Reading the interface between a nanobody and a DNA ligase BRCT domain

The starting design is a nanobody (VHH) that sits against the BRCT domain of DNA ligase from Limosilactobacillus reuteri, making contact through its CDR loops and part of its framework. All structures and binding effects described here are computed, and none has been measured.

Target sequence: NPDSEWNGRRVVLTGKLTEMTRGEAKSWLENHGAKVTESVSKKTDIVIAGADAGSKLTKAQNLGIDVWNEQQFSQAMKEEQ

Starting nanobody: EVQLQESGGGLVQAGGSLRLSCAASGSISRKYLVGWYRQAPGKQREVVAVIFRFGSIYYVDSVKGRFTISRDNAKNTVYLQMNSLKPEDTAVYYCNVQRRGRGGGSEWGKGTLVTVSS

Backbone model:
């Protein structure tokens, strides 16, 4: 979907999600054109952090990468329906 | 590239109100998600409120019913009305715009300090 907010974005998921599984989140993101990766780097556009997010969250903060909580992500998903 | 400038911060007693403004140097209309974030001393920056592209709004639970985010696209300005302020609301408040999709990015203002005294 070329009009999706997520098209072309590099996304890292971390921590425990409560509203969906990480697999569901990954599938949704990929279906909307995002590249979901396991490692945070300077090229990462956004980290979606659930509960107990560990070193990936810390690295994102140190690199100045945008961090969303699960609720922000869930709201964004609803808007994209 | 969009530049952001916040204003309206200051010292206020608990229970009081402040209105923050964020002036953008260019259009922040439908292609931007706009929001307010805050960072208290020694804490991570946290989301306060976001207006998504199609107008839905997210508020963090701690401000629901007390804060209202809005925007005026004609003035390229985002607002945060803060009522019933608490000492826990003390923080530097940052305006943020995020352009999503290919070639998109995030822009931050320099912040405005809000101090709520008891």
């Amino acid at each position: 979907n070329p009009d999706s907010e997520w098209n072309g974005r590099r996304v890292v998921l971390t921590g425990k999600l409560t509203e969906m599984t990480r697999g569901e989140a990954k599938s949704w993101l990929e279906n909307h054109g995002a590249k979901v990766t396991e490692s945070v780097s300077k090229k990462t556009d956004i980290v979606i952090a659930g509960a107990d997010a560990g070193s990936k969250l810390t690295k994102a903060q140190n690199l100045g990468i945008d961090v969303w909580n699960e609720q922000q992500f869930s709201q964004a998903m609803k808007e994209e329906q | 590239e969009v530049q952001l400038q916040e204003s309206g911060g200051g010292l206020v007693q608990a229970g009081g109100s402040l209105r923050l403004s964020c002036a953008a140097s260019g259009s922040i209309s439908r292609k931007y998600l706009v929001g307010w974030y805050r960072q208290a001393p020694g804490k991570q920056r946290e989301v306060v409120a976001v207006i998504f592209r199609f107008g839905s709004i997210y508020y963090v639970d701690s401000v629901k019913g007390r804060f209202t985010i809005s925007r005026d696209n004609a003035k390229n300005t985002v607002y945060l009305q803060m009522n019933s302020l608490k000492p826990e609301d003390t923080a530097v408040y940052y305006c943020n715009v995020q352009r999503r999709g290919r070639g998109g990015g995030s822009e931050w203002g320099k912040g405005t300090l809000v101090t709520v005294s008891s």

Numbering runs sequentially along each chain and follows no antibody scheme. In CDR2, binder F52 lies against target W68, Q75, A76 and E79, and binder residues 53 to 56 hydrogen-bond to that same E79. Binder R53 also forms a salt bridge with target E5. CDR3 runs past target E5, N7 and D66, while framework Y37 and Q44 hydrogen-bond to target Q72 and Q61, respectively.

Every substitution is in the binder. Each design is made from, and compared with, the reference: the best design so far, initially the starting one.

Problem. What happens with V50A, F52V and F54S in CDR2, together with S106Q in CDR3?

Solution. The design underperforms badly in silico, and no reliable binding position is found. Binder F52 and F54 previously covered the surface around target E79, V50 grazed target Q72, and S106 hydrogen-bonded to target D66. Shrinking three hydrophobic side chains plausibly removes too much packing, though no single substitution can be blamed.

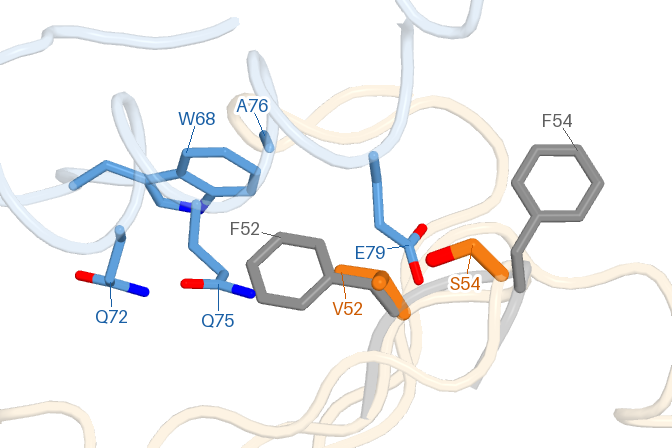
F52V and F54S overlaid on the earlier pose near target W68, A76 and E79, with old side chains gray, new ones orange and target residues blue. The close-ups each come from a single predicted structure, whose polar contacts are dashed; some don't hold up in repeat predictions, and the text doesn't count them.

Problem. How does the pair R53L and F54W in CDR2 fare?

Solution. It falls far short of the reference in silico and has no dependable pose. Leucine cannot reproduce binder R53's salt bridge to target E5 or its side-chain hydrogen bond to the backbone of target D3. Tryptophan also adds bulk where binder F54 met target E79. Either could be responsible.

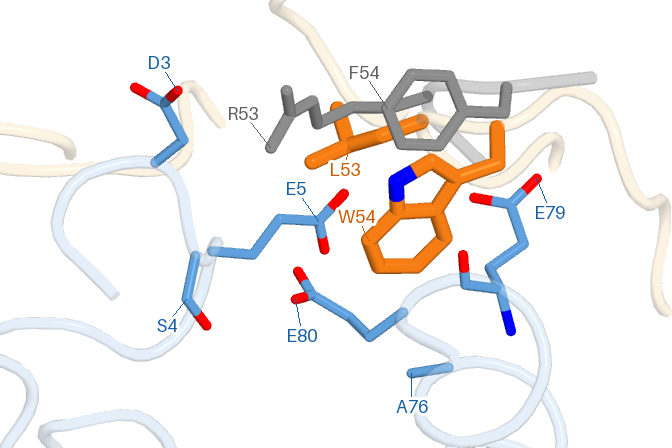
R53L and F54W overlaid on the earlier pose near target D3, E5 and E79.

Problem. What does F52A in CDR2 do on its own?

Solution. In silico it underperforms by a wide margin, leaving the binding position uncertain. Alanine's methyl group cannot span target W68, Q75, A76 and E79 as the phenyl ring does. Because this substitution comes alone, it is good evidence that the ring anchors the modelled interface.

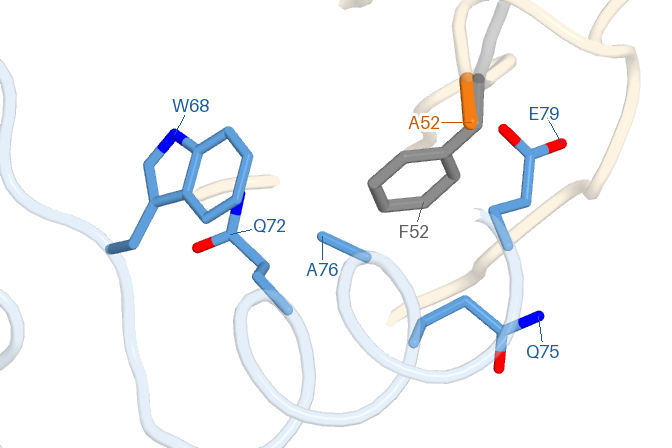
F52A overlaid on the earlier pose among target W68, Q75, A76 and E79.

Problem. What follows from Y32W in CDR1 and G101E in CDR3?

Solution. This design outperforms the reference in silico and replaces it. Neither the old nor the new ring at binder position 32 makes lasting target contact. At position 101, a backbone hydrogen bond to target E5 gives way to one with target R9, while binder R100 comes near that same positively charged R9. These contacts do not clearly explain the gain.

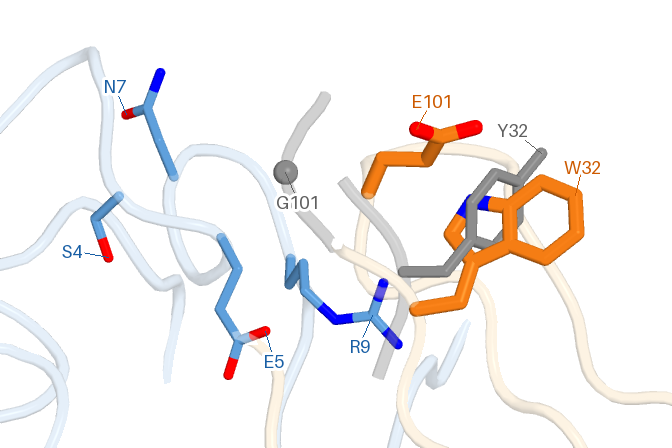
G101E and Y32W with target E5, N7 and R9.

Problem. How do F54H and Y58V, both in CDR2, compare with the reference?

Solution. They underperform severely in silico, with no trustworthy placement on the target. Histidine puts a more polar ring where binder F54 met target E79. Valine lacks the reach and hydroxyl of binder Y58, which hydrogen-bonded to target N69 and rested against Q71 and Q72. This design cannot separate the two effects.

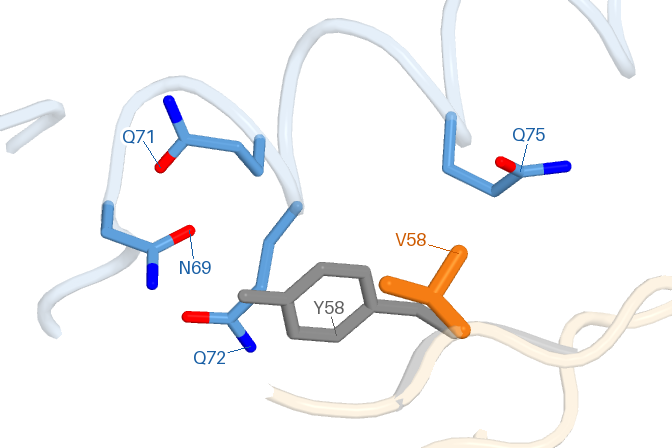
Y58V overlaid on the earlier pose near target N69, Q71 and Q72.

Problem. What is the effect of E101G and G103R in CDR3?

Solution. The result is a large underperformance in silico, so binder E101 stays. Glycine loses the backbone hydrogen bond to target R9, and the new arginine approaches target R10, where like charges may repel. The nanobody shifts, breaking binder Q98's hydrogen bond to target W68 and binder R100's salt bridge to target E5.

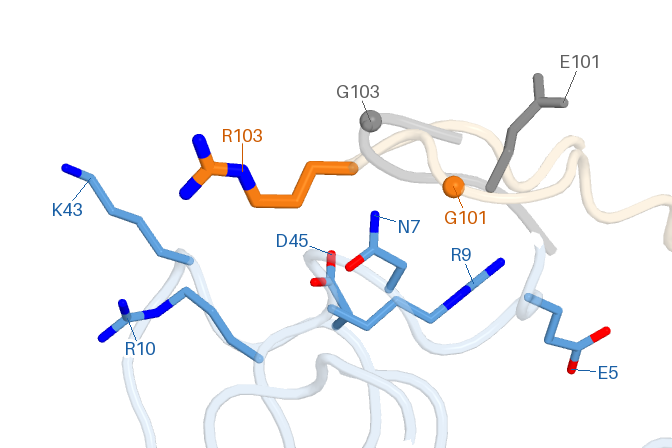
E101G and G103R with target E5, R9 and R10.

Problem. What about R99L and E101A, also in CDR3?

Solution. The pair outperforms in silico and is carried forward. Binder R99 only brushed target R9, whereas L99 hydrogen-bonds to it through the backbone. Binder A101 trades its position's bond with target R9 for a backbone bond and packing with target E5. Binder W32 now settles against target E5, W6 and R9, although binder F52 and Q98 give up some contacts. Removing charges near like-charged target residues may let the loops sit closer.

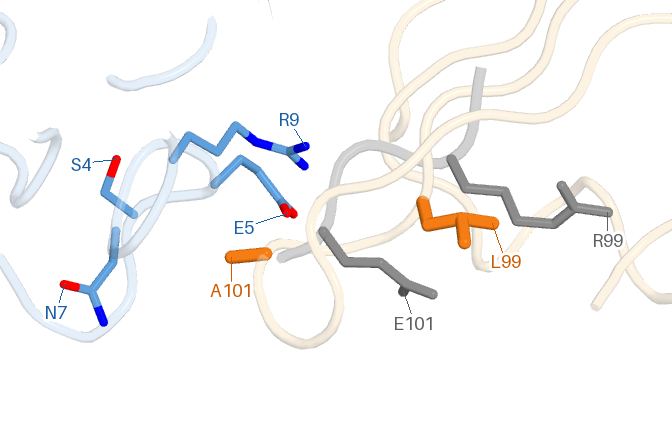
R99L and E101A beside target E5, N7 and R9.

Problem. How does CDR3 respond to Q98I with R100K?

Solution. The design underperforms heavily in silico. Isoleucine keeps binder Q98's contact with target W68 but cannot make its hydrogen bond to target D66. Lysine retains binder R100's charge, yet hardly reaches target E5 and forms no salt bridge. Binder W108 also leaves target D66. The lost polar contacts are a likely cause.

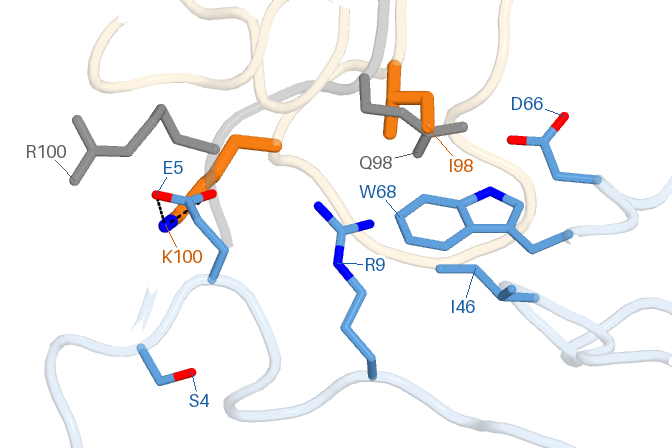
Q98I and R100K with target E5, D66 and W68.

Problem. What does Q98K do alone in CDR3?

Solution. It underperforms sharply in silico and yields no credible pose. A positive charge might seem suited to target D66, but binder Q98 both bonds to that residue and lies against target W68. A neutral amide probably fits this site better than a longer, charged side chain, especially with target R9 nearby.

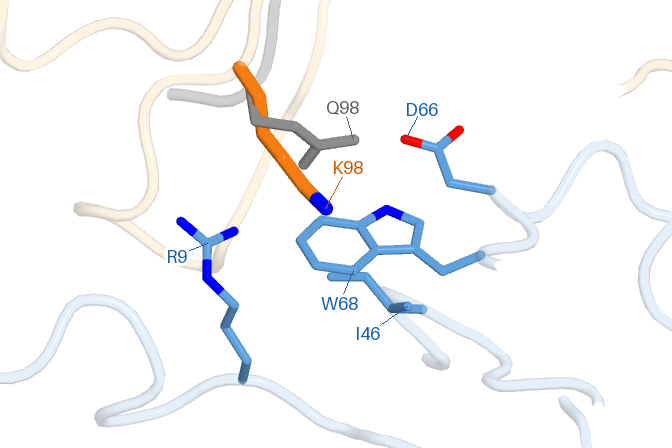
Q98K overlaid on the earlier pose near target R9, D66 and W68.

Problem. What comes of F54R in CDR2?

Solution. Arginine outperforms phenylalanine in silico, making this design the reference. The old ring rested on target E79, while the arginine only skims target E79 and Q81, and binder A101 loses its backbone bond to target E5. The contacts do not account for the gain, though a positive charge may suit this acidic end of the target.

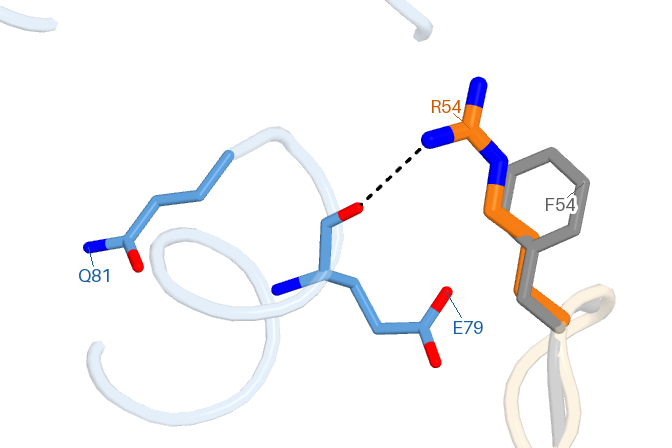
F54R beside target E79 and Q81.

Problem. How does Y58V in CDR2 fare by itself?

Solution. It performs about as well as the reference in silico and is not adopted. Valine keeps contact with target Q71 and Q75 but gives up Q72 and the hydrogen bond to N69. Elsewhere, binder S56 gains packing with target Q75, while several polar links disappear, including binder R53's salt bridge. The tyrosine seems dispensable here, which casts suspicion on F54H in the earlier pairing, although the reference has since changed.

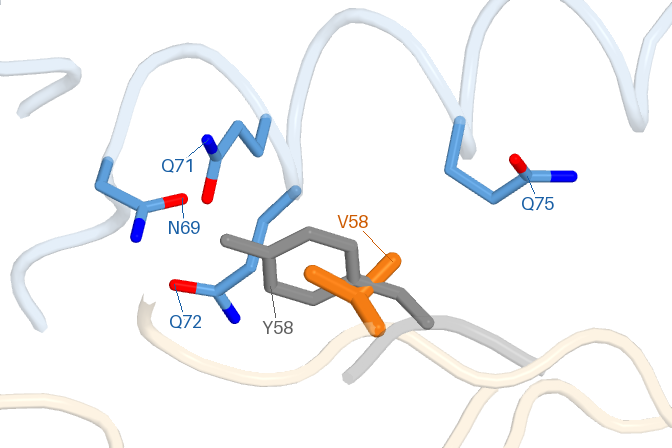
Y58V with target N69, Q71, Q72 and Q75.

Problem. What results from W32K in CDR1 with G103H in CDR3?

Solution. This combination underperforms in silico. Binder W32 was nestled among target E5, W6, R9, I46 and W68, and lysine holds on to none of them. Binder R100 also loses target E5, although binder R53 gains contact there. Position 103 stays clear of the target either way, so the missing indole ring is the likelier cause.

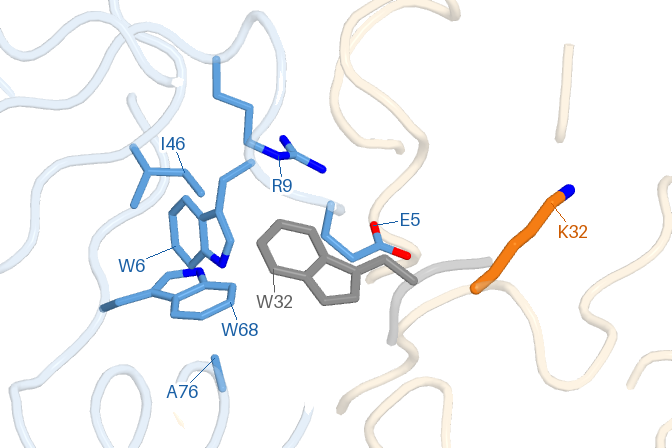
W32K near target E5, W6, R9, I46 and W68.

Problem. What happens when F52M in CDR2 accompanies R100V in CDR3?

Solution. The design underperforms by a long way in silico. Methionine still meets target A76 and E79, exchanging Q75 for W68. Valine touches target E5 but has no charge for the salt bridge, and binder Y37 loses its hydrogen bond to target Q72. New contacts elsewhere apparently cannot make up for losing a rigid ring and an ion pair together.

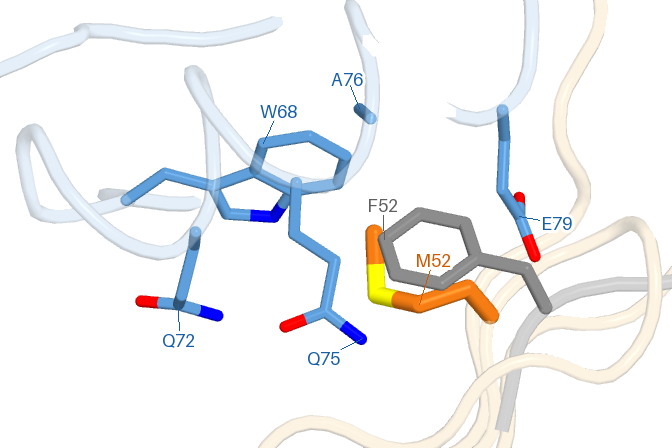
F52M among target W68, Q75, A76 and E79.

Problem. How do S56E, I57L and Y58F in CDR2 fare with G105N in CDR3?

Solution. They underperform greatly in silico, and the complex cannot be placed with confidence. Binder S56 hydrogen-bonded to target Q75 and E79, so a glutamate there would face another negative charge. That is the main suspect, since binder positions 57 and 105 had only marginal contacts and the position 58 hydroxyl already appeared dispensable.

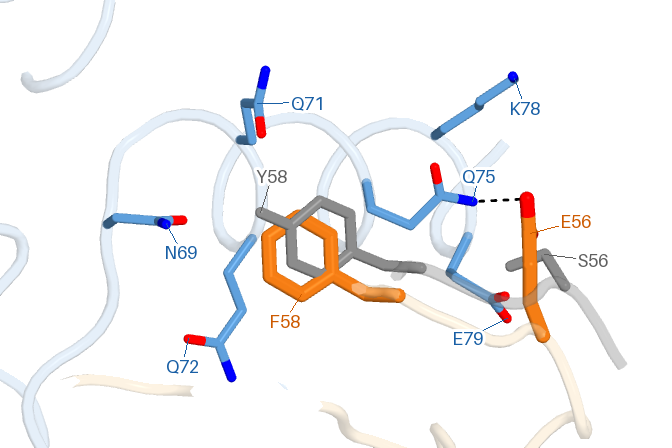
S56E and Y58F overlaid on the earlier pose near target N69, Q75 and E79.

Problem. What is the outcome of K31M in CDR1, Y58V in CDR2, and G103H and S106Y in CDR3?

Solution. Together they outperform the reference in silico, and all four are kept. Binder S106 offered a hydrogen bond to target D66, whereas tyrosine spreads across target D45, G64, I65 and D66. Binder V58 lies against target Q71, Q72 and Q75, without the old bond to N69, and positions 31 and 103 remain off the target. In the framework, Y37 gains hydrogen bonds to target D66 and the V67 backbone, and R45's backbone takes over from Q44 in bonding to target Q61. The broader footprint of Y106 is an appealing explanation, but it is never tested alone.

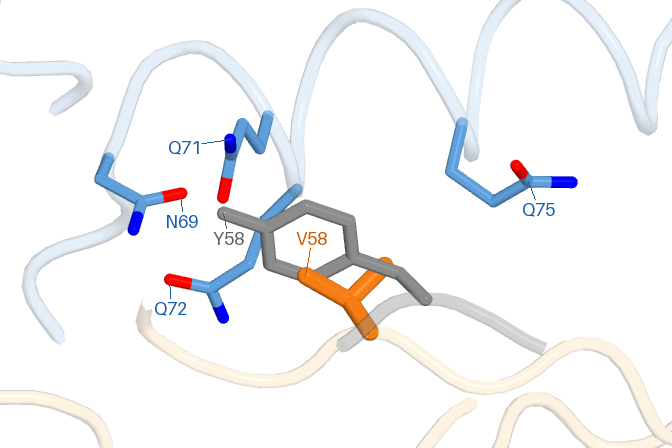
Y58V beside target N69, Q71, Q72 and Q75.

Problem. What do R54K in CDR2 and N96V in CDR3 do?

Solution. In silico, they underperform. Lysine preserves the hydrogen bond that binder R54 now makes to the backbone of target E79, and valine drops only a faint contact with target D66. Binder F52 and S56 even gain contacts, so the interface offers no clear reason for the decline.

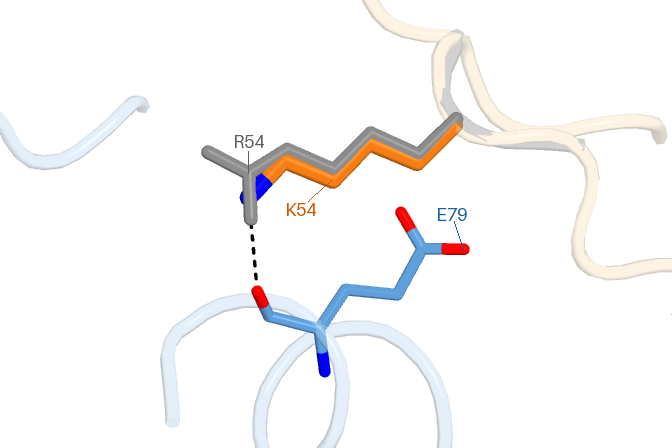
R54K next to target E79.

Problem. What follows from F52Y and Y59F in CDR2 with A101P and G104Q in CDR3?

Solution. The design underperforms drastically in silico, without a convincing pose. The added hydroxyl may crowd binder F52's site against target Q75, A76 and E79. The other positions made only slight contact, but adding proline and removing glycine could restrict the shape of CDR3.

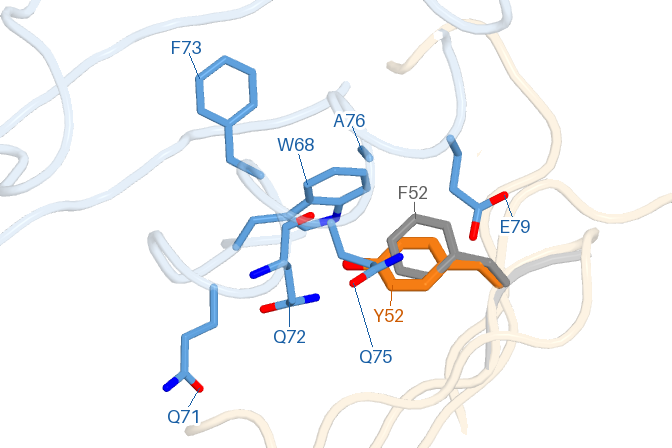
F52Y overlaid on the earlier pose near target W68, Q75, A76 and E79.

Problem. How do V50T, F52I and Y59E in CDR2 perform with R100K in CDR3?

Solution. They underperform markedly in silico. Threonine adds a hydrogen bond to target Q72, isoleucine exchanges target Q75 for W68, and position 59 still just grazes target Q71. Binder K100 makes a backbone bond to target R9 but lacks the salt bridge to E5. The nanobody moves, and binder Y37 loses target D66 and V67. Changes at positions 52 and 100 again look costly, though neither is isolated.

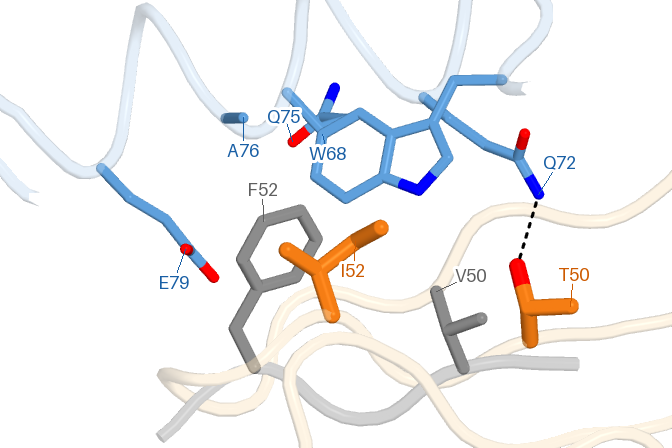
F52I and V50T with target W68, Q72, Q75 and E79.

Problem. What does R102L in CDR3 do?

Solution. Leucine underperforms arginine in silico. Binder R102 only brushed target N7 and G8, leucine makes no lasting contact, and binder W108 gains one with target D66. These small changes explain little. An exposed loop position may simply suit a charged side chain better than a hydrophobic one.

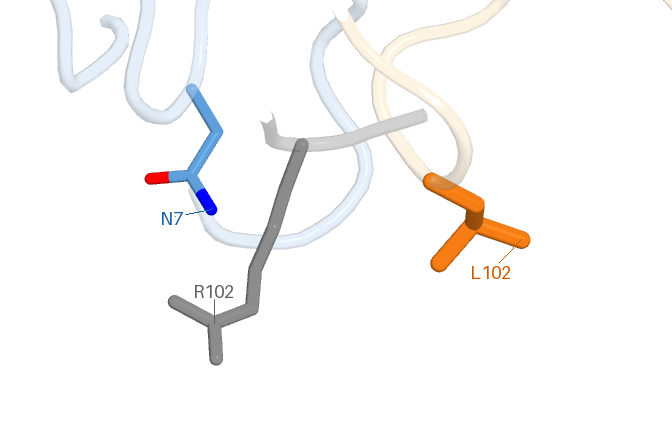
R102L near target N7.

The best design overall is the one that introduced K31M, Y58V, G103H and S106Y. It also carries Y32W, F54R, R99L and, by way of glutamate, G101A. It far outperforms the starting design in silico, and its interface is predicted with confidence.

Final nanobody: EVQLQESGGGLVQAGGSLRLSCAASGSISRMWLVGWYRQAPGKQREVVAVIFRRGSIVYVDSVKGRFTISRDNAKNTVYLQMNSLKPEDTAVYYCNVQLRARHGGYEWGKGTLVTVSS

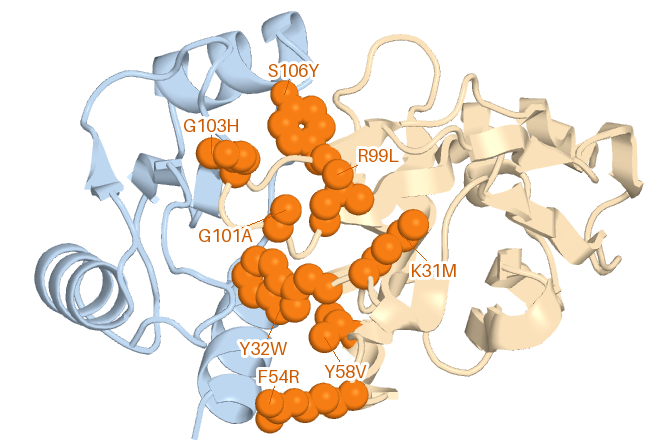
The whole final complex, with the target pale blue, the binder pale orange and side chains that differ from the start shown as orange spheres.

For this target, the predictions favor phenylalanine at binder position 52, against target Q75, A76 and E79, and glutamine at 98, bonding to target D66 beside W68. Single substitutions support both. They also favor arginine over phenylalanine at 54, near target E79, and over leucine at 102.

On the less direct evidence of grouped substitutions, the predictions favor tryptophan at binder position 32 against target W6, I46 and W68, arginines at 53 and 100 paired with target E5, a small hydroxyl at 56 for target Q75 and E79, and tyrosine at 106 across target D45 and G64 to D66. Uncharged residues suit binder positions 99 and 101, framework Y37 adds hydrogen bonds, and position 58 accepts tyrosine or valine. The changes to avoid, by these predictions, are replacing the ring at 52, putting lysine at 98, giving up the salt bridge from 100, and probably placing like charges beside target E79 or R10.